# Mutating an antibody Fv against a DHHA1 domain-containing protein

The target is a DHHA1 domain-containing protein from Gammaproteobacteria.

Target sequence: MKRRLVIGGHDVPVASLPYTLTSDAGHLMAQGETFAACYWDTPDGRVFSLRSADEGLDVSEIAKQYGGGGHRNASGFRVPFGHELTK

Starting Fv, numbered sequentially along each chain: VH: QVQLQQSGTELVMPGASVKMSCKASGYTFTNFDMHWVKQRPGQGLEWIGSIYPEDGDTSHNEKFKGKATLTVDESSSTAYMQLSSLTSEDSAVYFCSRMEPGEFYLDYWGQGTSVTVSS VL: DIVLTQSPAILSVSPGERVSFSCRASQNIYDYLHWYQQRTNESPRLIIKYASSLASGIPSRFSGSGSGTDFTLSINSVESEDIADYYCQQGYGGELTFGGGTKLELK

The predicted pose of the binder on its target:
């Protein structure tokens, strides 16, 4: 399923995928974009995995806005159910 | 099942370097961050840094920048940490531990590598 | 840097008693607080994630509560296998820090 969300002020492609697939899918989706996101749900909330190409944004800075972090091209954060990004 | 198998005890001289390993099995190595944690005898836990195996990107506790160098070998599913310019303060047990992407807790831990810097 | 302060340093209890461990953060970390158990000569083991969620395989006698800056780990009926050091850890903002630990002893 192909969707777009505004994350950290950027309109980006988003997909719901198992965490085992998010690295490869996220990197492919990030080509030609500022970054891309994959998410999966846990009992504790929705986990977002962010990926960018080298020419894209530093996704660690995006993730920090949501209390997360990581690496320039691969970062993540979690939001509780009820958060805007879960709707 | 997830396993992190760390290399054996190191006895080293001050000023030297040591490189230890953490071999992962039971999961896709490139899909998870690998973290390193220091524990001095009778002391608590201290985060050193992390590496993302897919692209080799690293993050460090500022205290360990320049002290610890983190690398991976994807083909052997092994993470490495090299400690340089060893002093007695570096005598500790060092753990590797895995972090699920987008989470911020350490779900599986290696058994630890003991490093003793002789006086 | 976010500082986690654990208290007390040592808890001494009898088998079957309830015990609580305190962890306080120097700033609001929401529920990004996790707890680990470390038995003597063993690696740490995750027991509570996100302040209150029990990790897989952890007995239900363990529970966690709190948010913001004040967090509590509880064991409602201590067993001999619970003798260990307990650490809180946060990862808010992507950098990890641990509390200083609390040692649990049996009388």
């Amino acid at each position: 399923m192909k969707r777009r969300l505004v994350i950290g002020g950027h309109d980006v492609p988003v997909a719901s995928l198992p965490y085992t697939l998010t690295s490869d899918a996220g990197h492919l989706m990030a080509q030609g974009e500022t970054f891309a996101a994959c998410y999966w749900d846990t009992p504790d909330g929705r986990v977002f995995s962010l990926r960018s190409a080298d020419e894209g944004l530093d996704v660690s800075e995006i993730a920090k806005q949501y209390g997360g972090g990581g690496h320039r091209n691969a970062s993540g954060f979690r939001v509780p159910f009820g958060h805007e990004l879960t709707k | 099942q997830v396993q992190l198998q760390q290399s054996g005890t190191e006895l080293v001289m001050p000023g030297a370097s040591v490189k230890m390993s953490c071999k992962a099995s039971g999961y896709t190595f490139t899909n998870f961050d690998m973290h390193w944690v220091k524990q001095r005898p009778g002391q608590g836990l201290e985060w050193i840094g992390s590496i993302y195996p897919e692209d080799g990107d690293t993050s460090h506790n500022e205290k360990f920048k320049g002290k610890a160098t983190l690398t991976v070998d994807e083909s052997s599913s092994t993470a490495y940490m090299q400690l340089s310019s060893l002093t007695s303060e570096d005598s500790a047990v060092y753990f590797c531990s895995r972090m699920e992407p987008g989470e911020f807790y350490l779900d599986y831990w290696g058994q630890g590598t003991s490093v003793t810097v002789s006086s | 840097d976010i500082v986690l302060t654990q208290s007390p340093a040592i808890l001494s209890v009898s088998p079957g008693e309830r015990v609580s461990f305190s962890c306080r953060a120097s700033q609001n970390i929401y529920d990004y607080l996790h707890w680990y158990q470390q038995r003597t000569n063993e690696s740490p083991r995750l027991i509570i994630k996100y302040a209150s969620s029990l990790a897989s395989g952890i007995p239900s006698r363990f529970s966690g509560s709190g948010s913001g800056t004040d967090f509590t780990l509880s064991i409602n009926s201590v067993e001999s296998e619970d003798i260990a050091d307990y650490y809180c850890q946060q990862g808010y903002g992507g950098e990890l820090t641990f509390g200083g630990g609390t040692k649990l002893e049996l009388k």

All structures here are computed, as is every judgement that a mutation strengthens, weakens or preserves binding; none is measured.

## Round 1: light-chain G91->L

With light-chain G91->L, the predicted change in binding is a decrease. In the starting design, which is the first template, this CDR-L3 glycine only grazes target G67. With leucine, the complex cannot be modelled with confidence. The neighbouring light-chain G93 and G94 form backbone hydrogen bonds with target G67 and G68, so a side chain here may disturb a loop shape that depends on glycine's flexibility. The template stays.

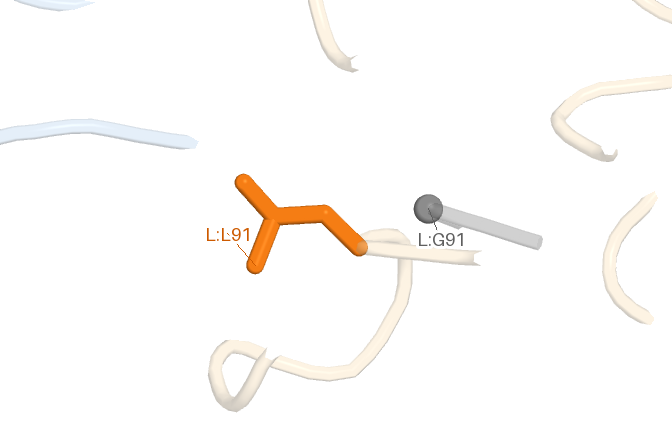
Light-chain G91->L, with no target residue near enough to draw; in the close-ups, old side chains are gray, new ones orange and target residues blue. The close-ups each come from a single predicted structure, whose polar contacts are dashed; the text goes by what most predictions agree on, which may be fewer bonds.

## Round 2: light-chain Y32->M and G91->L

Grafting light-chain Y32->M and G91->L onto the template loosens its predicted grip on the target. The CDR-L1 tyrosine hydrogen-bonds to the backbone of target Y66 and R78, a role methionine cannot fill. Again no reliable pose emerges. Since G91->L is unfavourable alone, the loss cannot be assigned to the methionine, and neither mutation is kept.

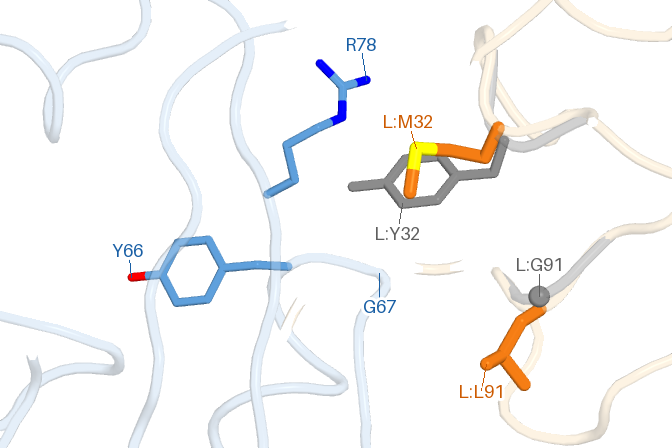
Light-chain Y32->M and G91->L laid onto the template's pose, with target Y66, G67 and R78.

## Round 3: heavy-chain Y52->T

When heavy-chain Y52->T enters the binder, predicted affinity falls. This CDR-H2 tyrosine hydrogen-bonds to target S23 and R51 while lying against H71 and A74. Threonine retains a hydroxyl but has neither the reach nor the broad ring, which probably explains why the variant has no dependable placement on the target. The tyrosine remains.

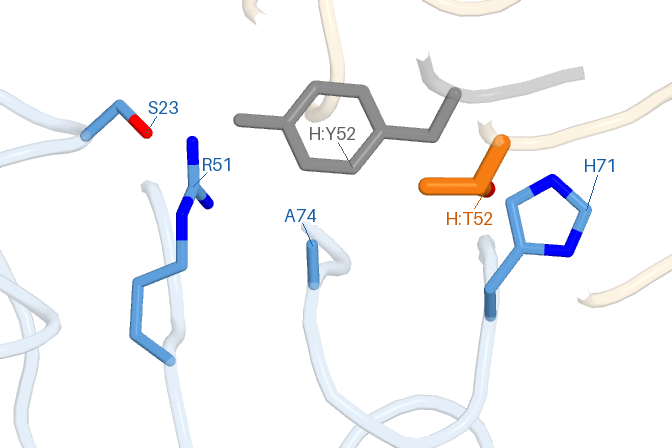
Heavy-chain Y52->T, with target S23, R51, H71 and A74.

## Round 4: heavy-chain G102->L

Swapping in heavy-chain G102->L is expected to leave a weaker binder. This CDR-H3 glycine sits lightly against target V47, F48, G76, F77 and R78. Such hydrophobic neighbours might seem to invite leucine, yet the variant's pose is uncertain. The likely reading is that the loop passes too close to the target's strands to admit a side chain. The mutation is discarded.

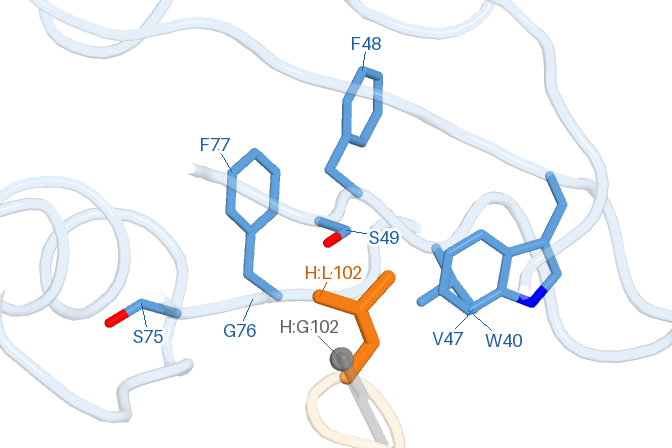
Heavy-chain G102->L laid onto the template's pose, with target W40, V47, F48, S49, S75, G76 and F77.

## Round 5: heavy-chain I51->V and D57->Q

Heavy-chain I51->V and D57->Q, both in CDR-H2, make little difference to predicted binding. I51 only brushes target H71, and valine has no steady contact. D57 rests against H71, bonds to it through its own backbone, and hydrogen-bonds to the backbone of target R72; glutamine keeps only a faint contact with H71.

The pose shifts, and heavy-chain N31 and Y52 lose their hydrogen bonds to the target. The contacts do not explain why these losses cost so little. The template is unchanged.

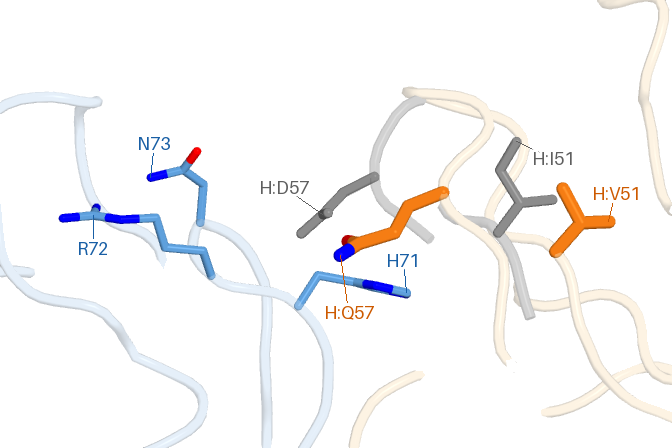
Heavy-chain D57->Q and I51->V, with target H71, R72 and N73.

## Round 6: heavy-chain F32->L, E54->D and P101->I

For heavy-chain F32->L, E54->D and P101->I together, the computed change in binding is an increase. In CDR-H1, leucine takes over the phenylalanine's contact with target Y19. In CDR-H2, E54 touches and hydrogen-bonds to target H27, whereas the shorter aspartate bonds to both H27 and S23. In CDR-H3, proline only skims target W40 and V47, while isoleucine settles against S49 and S75.

Closer nonpolar packing and the added hydrogen bond are both plausible causes, but no variant separates the mutations. All three pass into the new template.

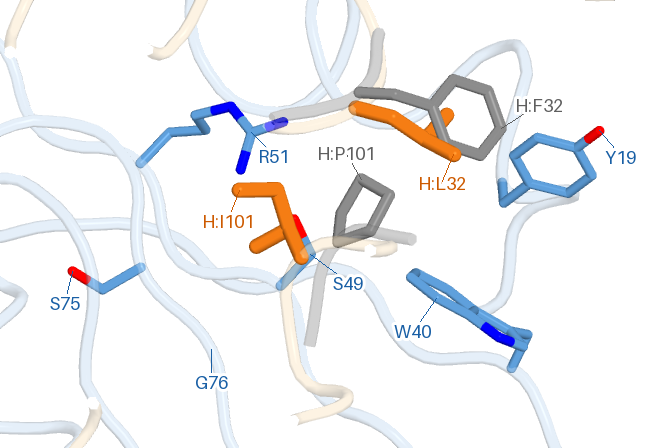
Heavy-chain P101->I and F32->L, with target Y19, W40, S49, R51, S75 and G76.

## Round 7: heavy-chain D33->N, Y52->E and G102->S

Grafting heavy-chain D33->N, Y52->E and G102->S onto the new template greatly loosens its modelled grip. The first removes the charge from a CDR-H1 residue that hydrogen-bonds to target H71. The second replaces the ring lying against target R51, H71 and A74 with a flexible acid, and the third adds a side chain where CDR-H3 runs close to the target. No trustworthy pose results, and any of the three could be responsible. None is retained.

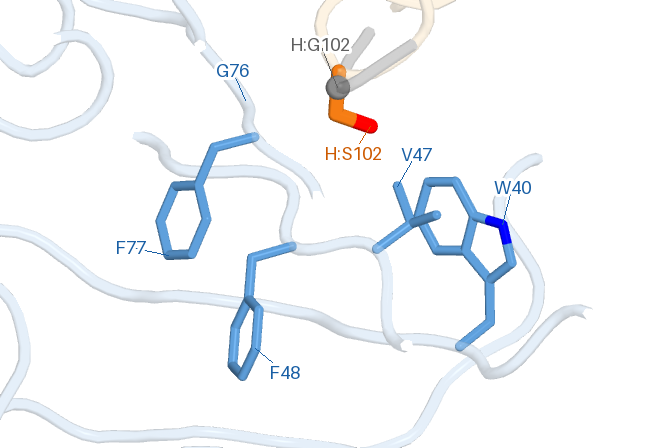
Heavy-chain G102->S, with target W40, V47, F48, G76 and F77.

## Round 8: light-chain G91->L

When light-chain G91->L is put into this template, predicted affinity falls. This time a pose is obtained, and leucine has the same marginal contact with target G67 as glycine. The contacts therefore do not account for the loss, although strain within CDR-L3 remains possible. Glycine is kept.

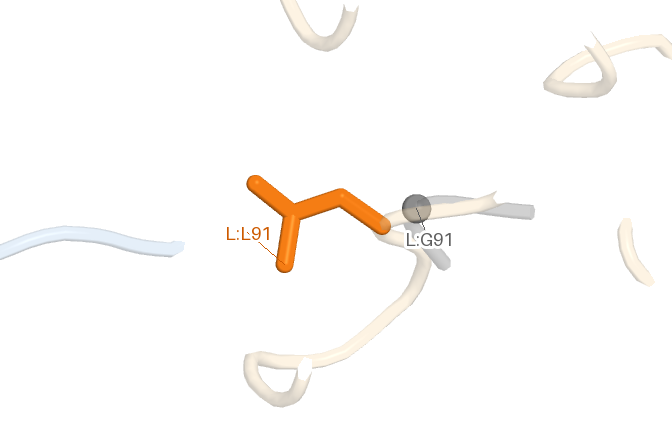
Light-chain G91->L, with no target residue close enough to be shown.

## Round 9: heavy-chain N31->Q

Swapping in heavy-chain N31->Q is predicted to leave about as good a binder. Both amides hydrogen-bond from CDR-H1 to the backbone of T20, in a target helix, and the longer glutamine also leans against that residue. The position appears to accept either length, with no clear return on the extra contact. The template keeps N31.

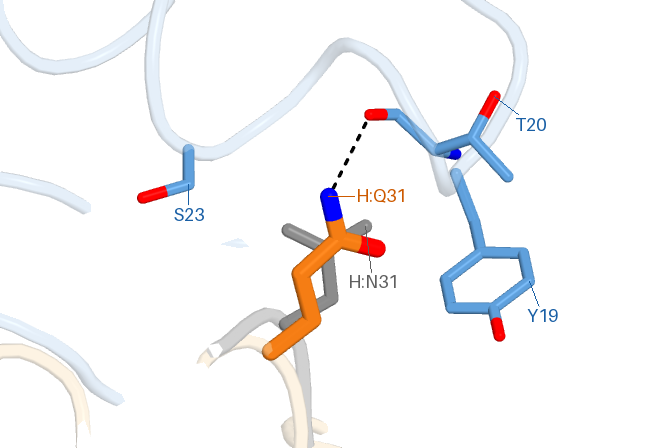
Heavy-chain N31->Q, with target Y19, T20 and S23.

## Round 10: heavy-chain S59->F and light-chain Y32->D

The pairing of heavy-chain S59->F with light-chain Y32->D hurts predicted binding. Despite its size, the CDR-H2 phenylalanine remains as peripheral to target G70 and H71 as the serine. On the light chain, aspartate gives up the tyrosine's hydrogen bonds to the backbone of target Y66 and R78, and firm contact with G67 becomes slight.

Heavy-chain S50 and the D57 backbone gain hydrogen bonds to target H71, evidently without compensating. A short acid may suit light-chain position 32 poorly, but its effect is not isolated. Both mutations are dropped.

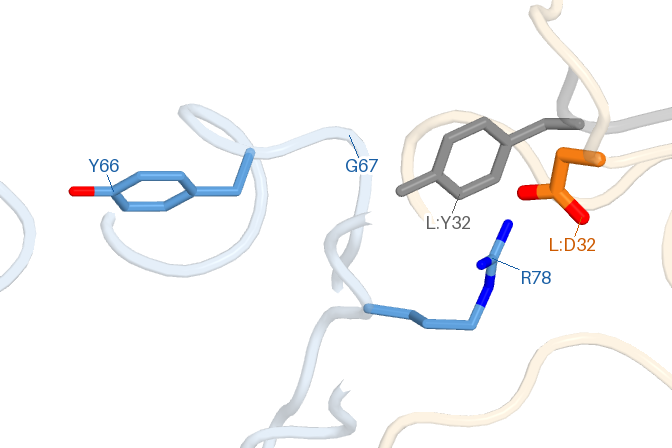
Light-chain Y32->D, with target Y66, G67 and R78.

## Round 11: heavy-chain D55->N and light-chain Y92->D

With heavy-chain D55->N and light-chain Y92->D, computed binding decreases. The CDR-H2 residue only grazes target N73 in either form. In CDR-L3, the tyrosine covers target G67, which aspartate scarcely reaches. Light-chain G93 and G94 also lose their backbone hydrogen bonds to target G67 and G68, and heavy-chain F104 loses its packing against target G76.

Glycine leaves the target backbone exposed, a good seat for a flat ring. Removing that ring may loosen the surrounding contacts, although D55->N cannot be excluded as a cause. The template stands.

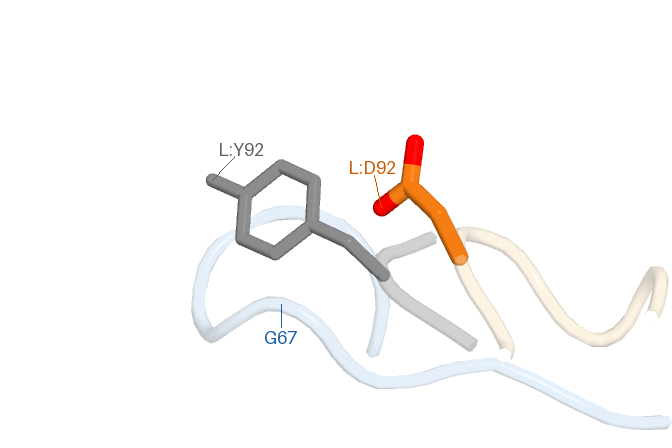
Light-chain Y92->D, with target G67.

## Round 12: heavy-chain Y52->K

Grafting heavy-chain Y52->K onto the template sharply loosens its predicted grip, and no credible pose is found. Lysine lacks the flat surface that tyrosine presents to target H71 and A74, and it would bring a positive charge near target R51, the tyrosine's hydrogen-bond partner. Repulsion may contribute, but the losses with threonine and the glutamate-containing variant suggest the missing ring as the common cause. The mutation is rejected.

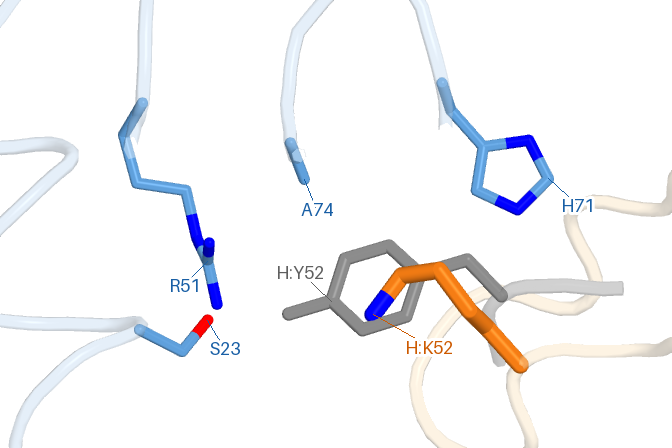
Heavy-chain Y52->K, with target S23, R51, H71 and A74.

## Round 13: heavy-chain E100->L

When heavy-chain E100->L is introduced, predicted affinity rises greatly. The CDR-H3 glutamate makes only slight contact with target W40, whereas leucine nestles against both W40 and Y19. These aromatic residues, one from a strand and one from a helix, seem to form a hydrophobic patch. A carboxylate there would shed water without finding a charged partner, while leucine benefits from burial.

Elsewhere, heavy-chain D33 gains packing against target H71, and light-chain Y32 loses its packing against target G67. As the only mutation, E100->L takes the credit, and the variant becomes the template.

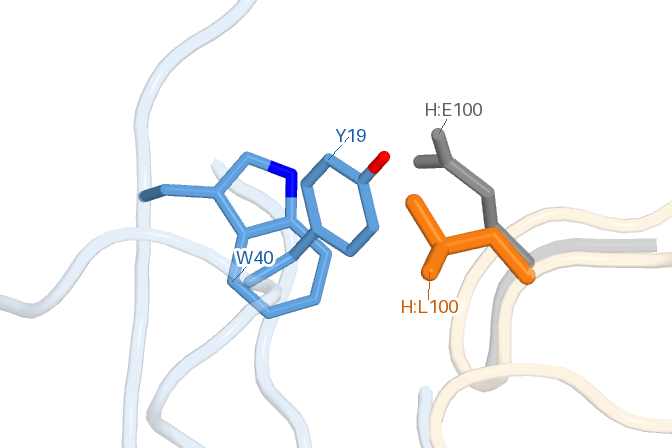
Heavy-chain E100->L, with target Y19 and W40.

## Round 14: heavy-chain Y52->W and light-chain Y32->M

Swapping in heavy-chain Y52->W and light-chain Y32->M is expected to give a stronger binder. Tryptophan forgoes the tyrosine's hydrogen bonds to target S23 and R51, but spreads across R51 as well as H71 and A74. Methionine loses the hydrogen bond to the backbone of target R78 and only brushes G67 and R78. On the heavy chain, L32 regains contact with target Y19, the D57 backbone bonds to H71, and E103 comes to rest against V47.

Binding is thus predicted to improve although both mutated residues give up hydrogen bonds. The larger ring is a plausible cause, since indole stacks well with arginine and histidine, but the pair is tested together. Both join the template.

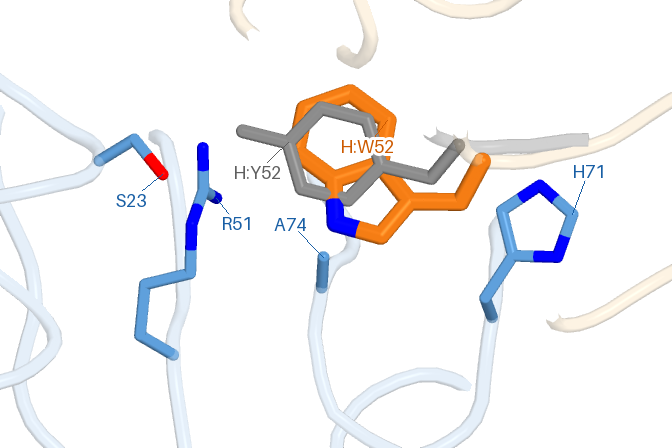
Heavy-chain Y52->W, with target S23, R51, H71 and A74.

## Round 15: heavy-chain I51->T and light-chain G91->L

The combination of heavy-chain I51->T and light-chain G91->L badly hurts predicted binding. The mutated positions keep their faint contacts with target H71 and G67, respectively. The losses lie elsewhere: heavy-chain L32 leaves target Y19, the heavy-chain D57 backbone releases H71, and light-chain G94 no longer bonds to G68. This spread suggests a subtle change in how the loops sit. Neither mutation is carried forward.

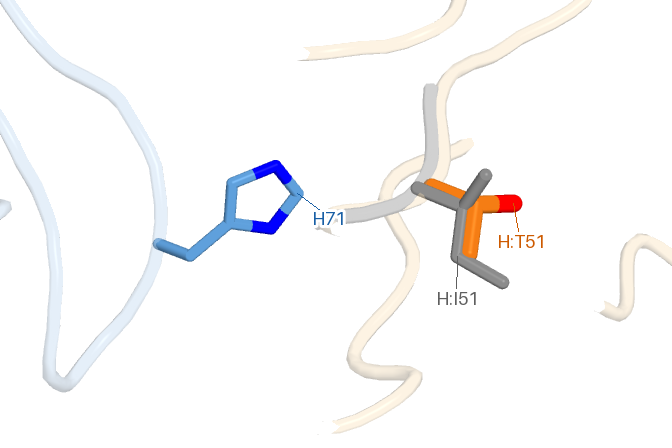
Heavy-chain I51->T, with target H71.

## Round 16: light-chain G91->L

For light-chain G91->L alone, the predicted change is a decrease, smaller than for the preceding pair. Leucine still only skims target G67, and heavy-chain L32 again loses target Y19. A penalty on three different templates points to a need for glycine within the binder itself, perhaps to shape CDR-L3 or fit it against the heavy chain. The template is retained.

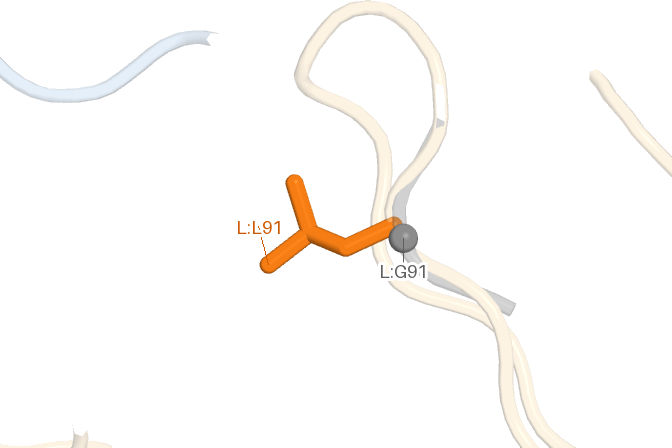
Light-chain G91->L, with no target residue within drawing range.

## Round 17: heavy-chain I51->T

Grafting heavy-chain I51->T alone onto the template leaves its modelled grip essentially unchanged. Threonine, branched like isoleucine, stays at the fringe of target H71, and the lost backbone hydrogen bond from heavy-chain D57 to H71 has little apparent cost. This implicates light-chain G91->L in round 15, with threonine perhaps harmful only in combination. I51 stays.

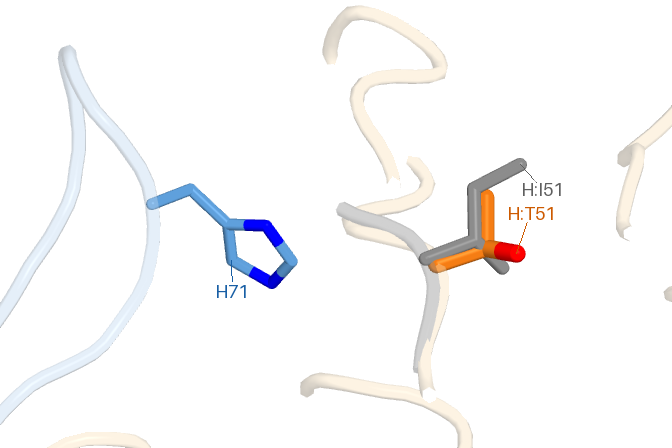
Heavy-chain I51->T, with target H71.

## Round 18: heavy-chain W52->Y and light-chain G91->L

When heavy-chain W52->Y and light-chain G91->L go in together, predicted affinity falls steeply. The restored tyrosine contacts target H71 and A74, but neither covers R51 nor recovers its former hydrogen bonds. The leucine has no steady target contact. On the heavy chain, L32 loses target Y19, F104 trades G69 for F77, and D57 bonds to H71 through its side chain instead of its backbone.

The loss exceeds that from G91->L alone, which supports tryptophan at heavy-chain position 52. The inference is tentative, because the otherwise neutral I51->T also deepens that loss. The template is kept.

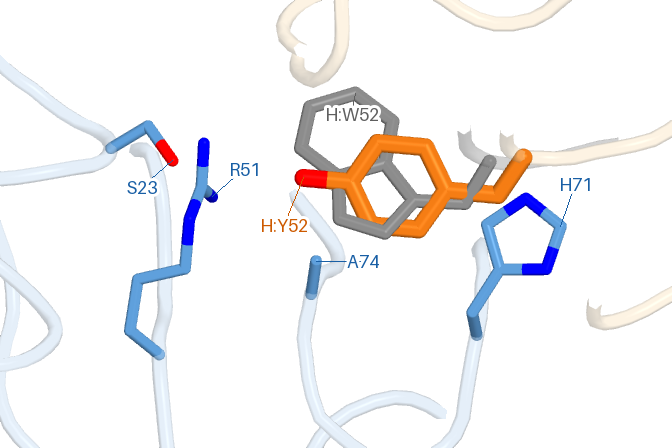
Heavy-chain W52->Y, with target S23, R51, H71 and A74.

## The resulting design

The best design is the template from round 14, carrying heavy-chain F32->L, Y52->W, E54->D, E100->L and P101->I, and light-chain Y32->M. It is predicted to bind far better than the starting Fv, and its interface is modelled with confidence.

Final sequence: VH: QVQLQQSGTELVMPGASVKMSCKASGYTFTNLDMHWVKQRPGQGLEWIGSIWPDDGDTSHNEKFKGKATLTVDESSSTAYMQLSSLTSEDSAVYFCSRMLIGEFYLDYWGQGTSVTVSS VL: DIVLTQSPAILSVSPGERVSFSCRASQNIYDMLHWYQQRTNESPRLIIKYASSLASGIPSRFSGSGSGTDFTLSINSVESEDIADYYCQQGYGGELTFGGGTKLELK

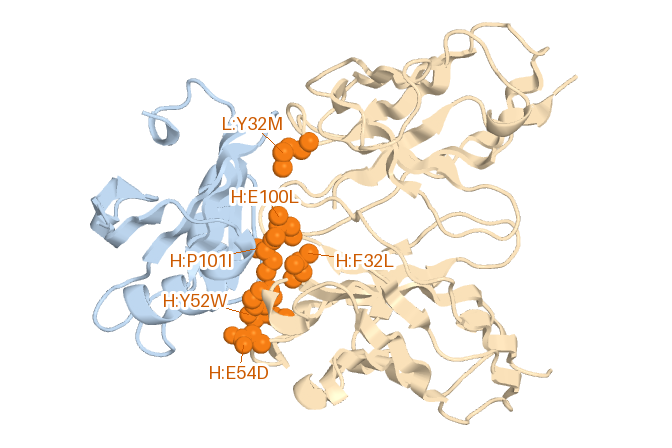
The whole final complex, with the target pale blue, the binder pale orange and side chains that differ from the start shown as orange spheres.

## What the target asks of a binder

The predictions favour hydrophobic cover for target Y19 and W40, most clearly from leucine at heavy-chain position 100, with heavy-chain L32 alongside. They also favour a large aromatic residue at heavy-chain position 52, probably tryptophan, over target R51, H71 and A74. Nearby, heavy-chain I101 contacts target A74 and S75, while heavy-chain D33 and D57 hydrogen-bond to H71.

The target's glycine-rich loop, G67 to G69, is met by the rings of heavy-chain F104 and light-chain Y92 and by the backbone of light-chain G93 and G94. Light-chain D31 and K49 form salt bridges with target R78 and D44, respectively, supported by light-chain Y50 and S53; these persist in the final model but are never tested by mutation.

The predictions argue against leucine in place of glycine at light-chain 91 or heavy-chain 102, small or charged residues at heavy-chain 52, and glutamate at heavy-chain 100. Less certainly, they disfavour aspartate at light-chain 32 and 92. Heavy-chain positions 31 and 51 tolerate modest changes on their own. Overall, the predictions favour nonpolar and aromatic packing where there is room for it, and preserving the binder's loop glycines where there seems to be none.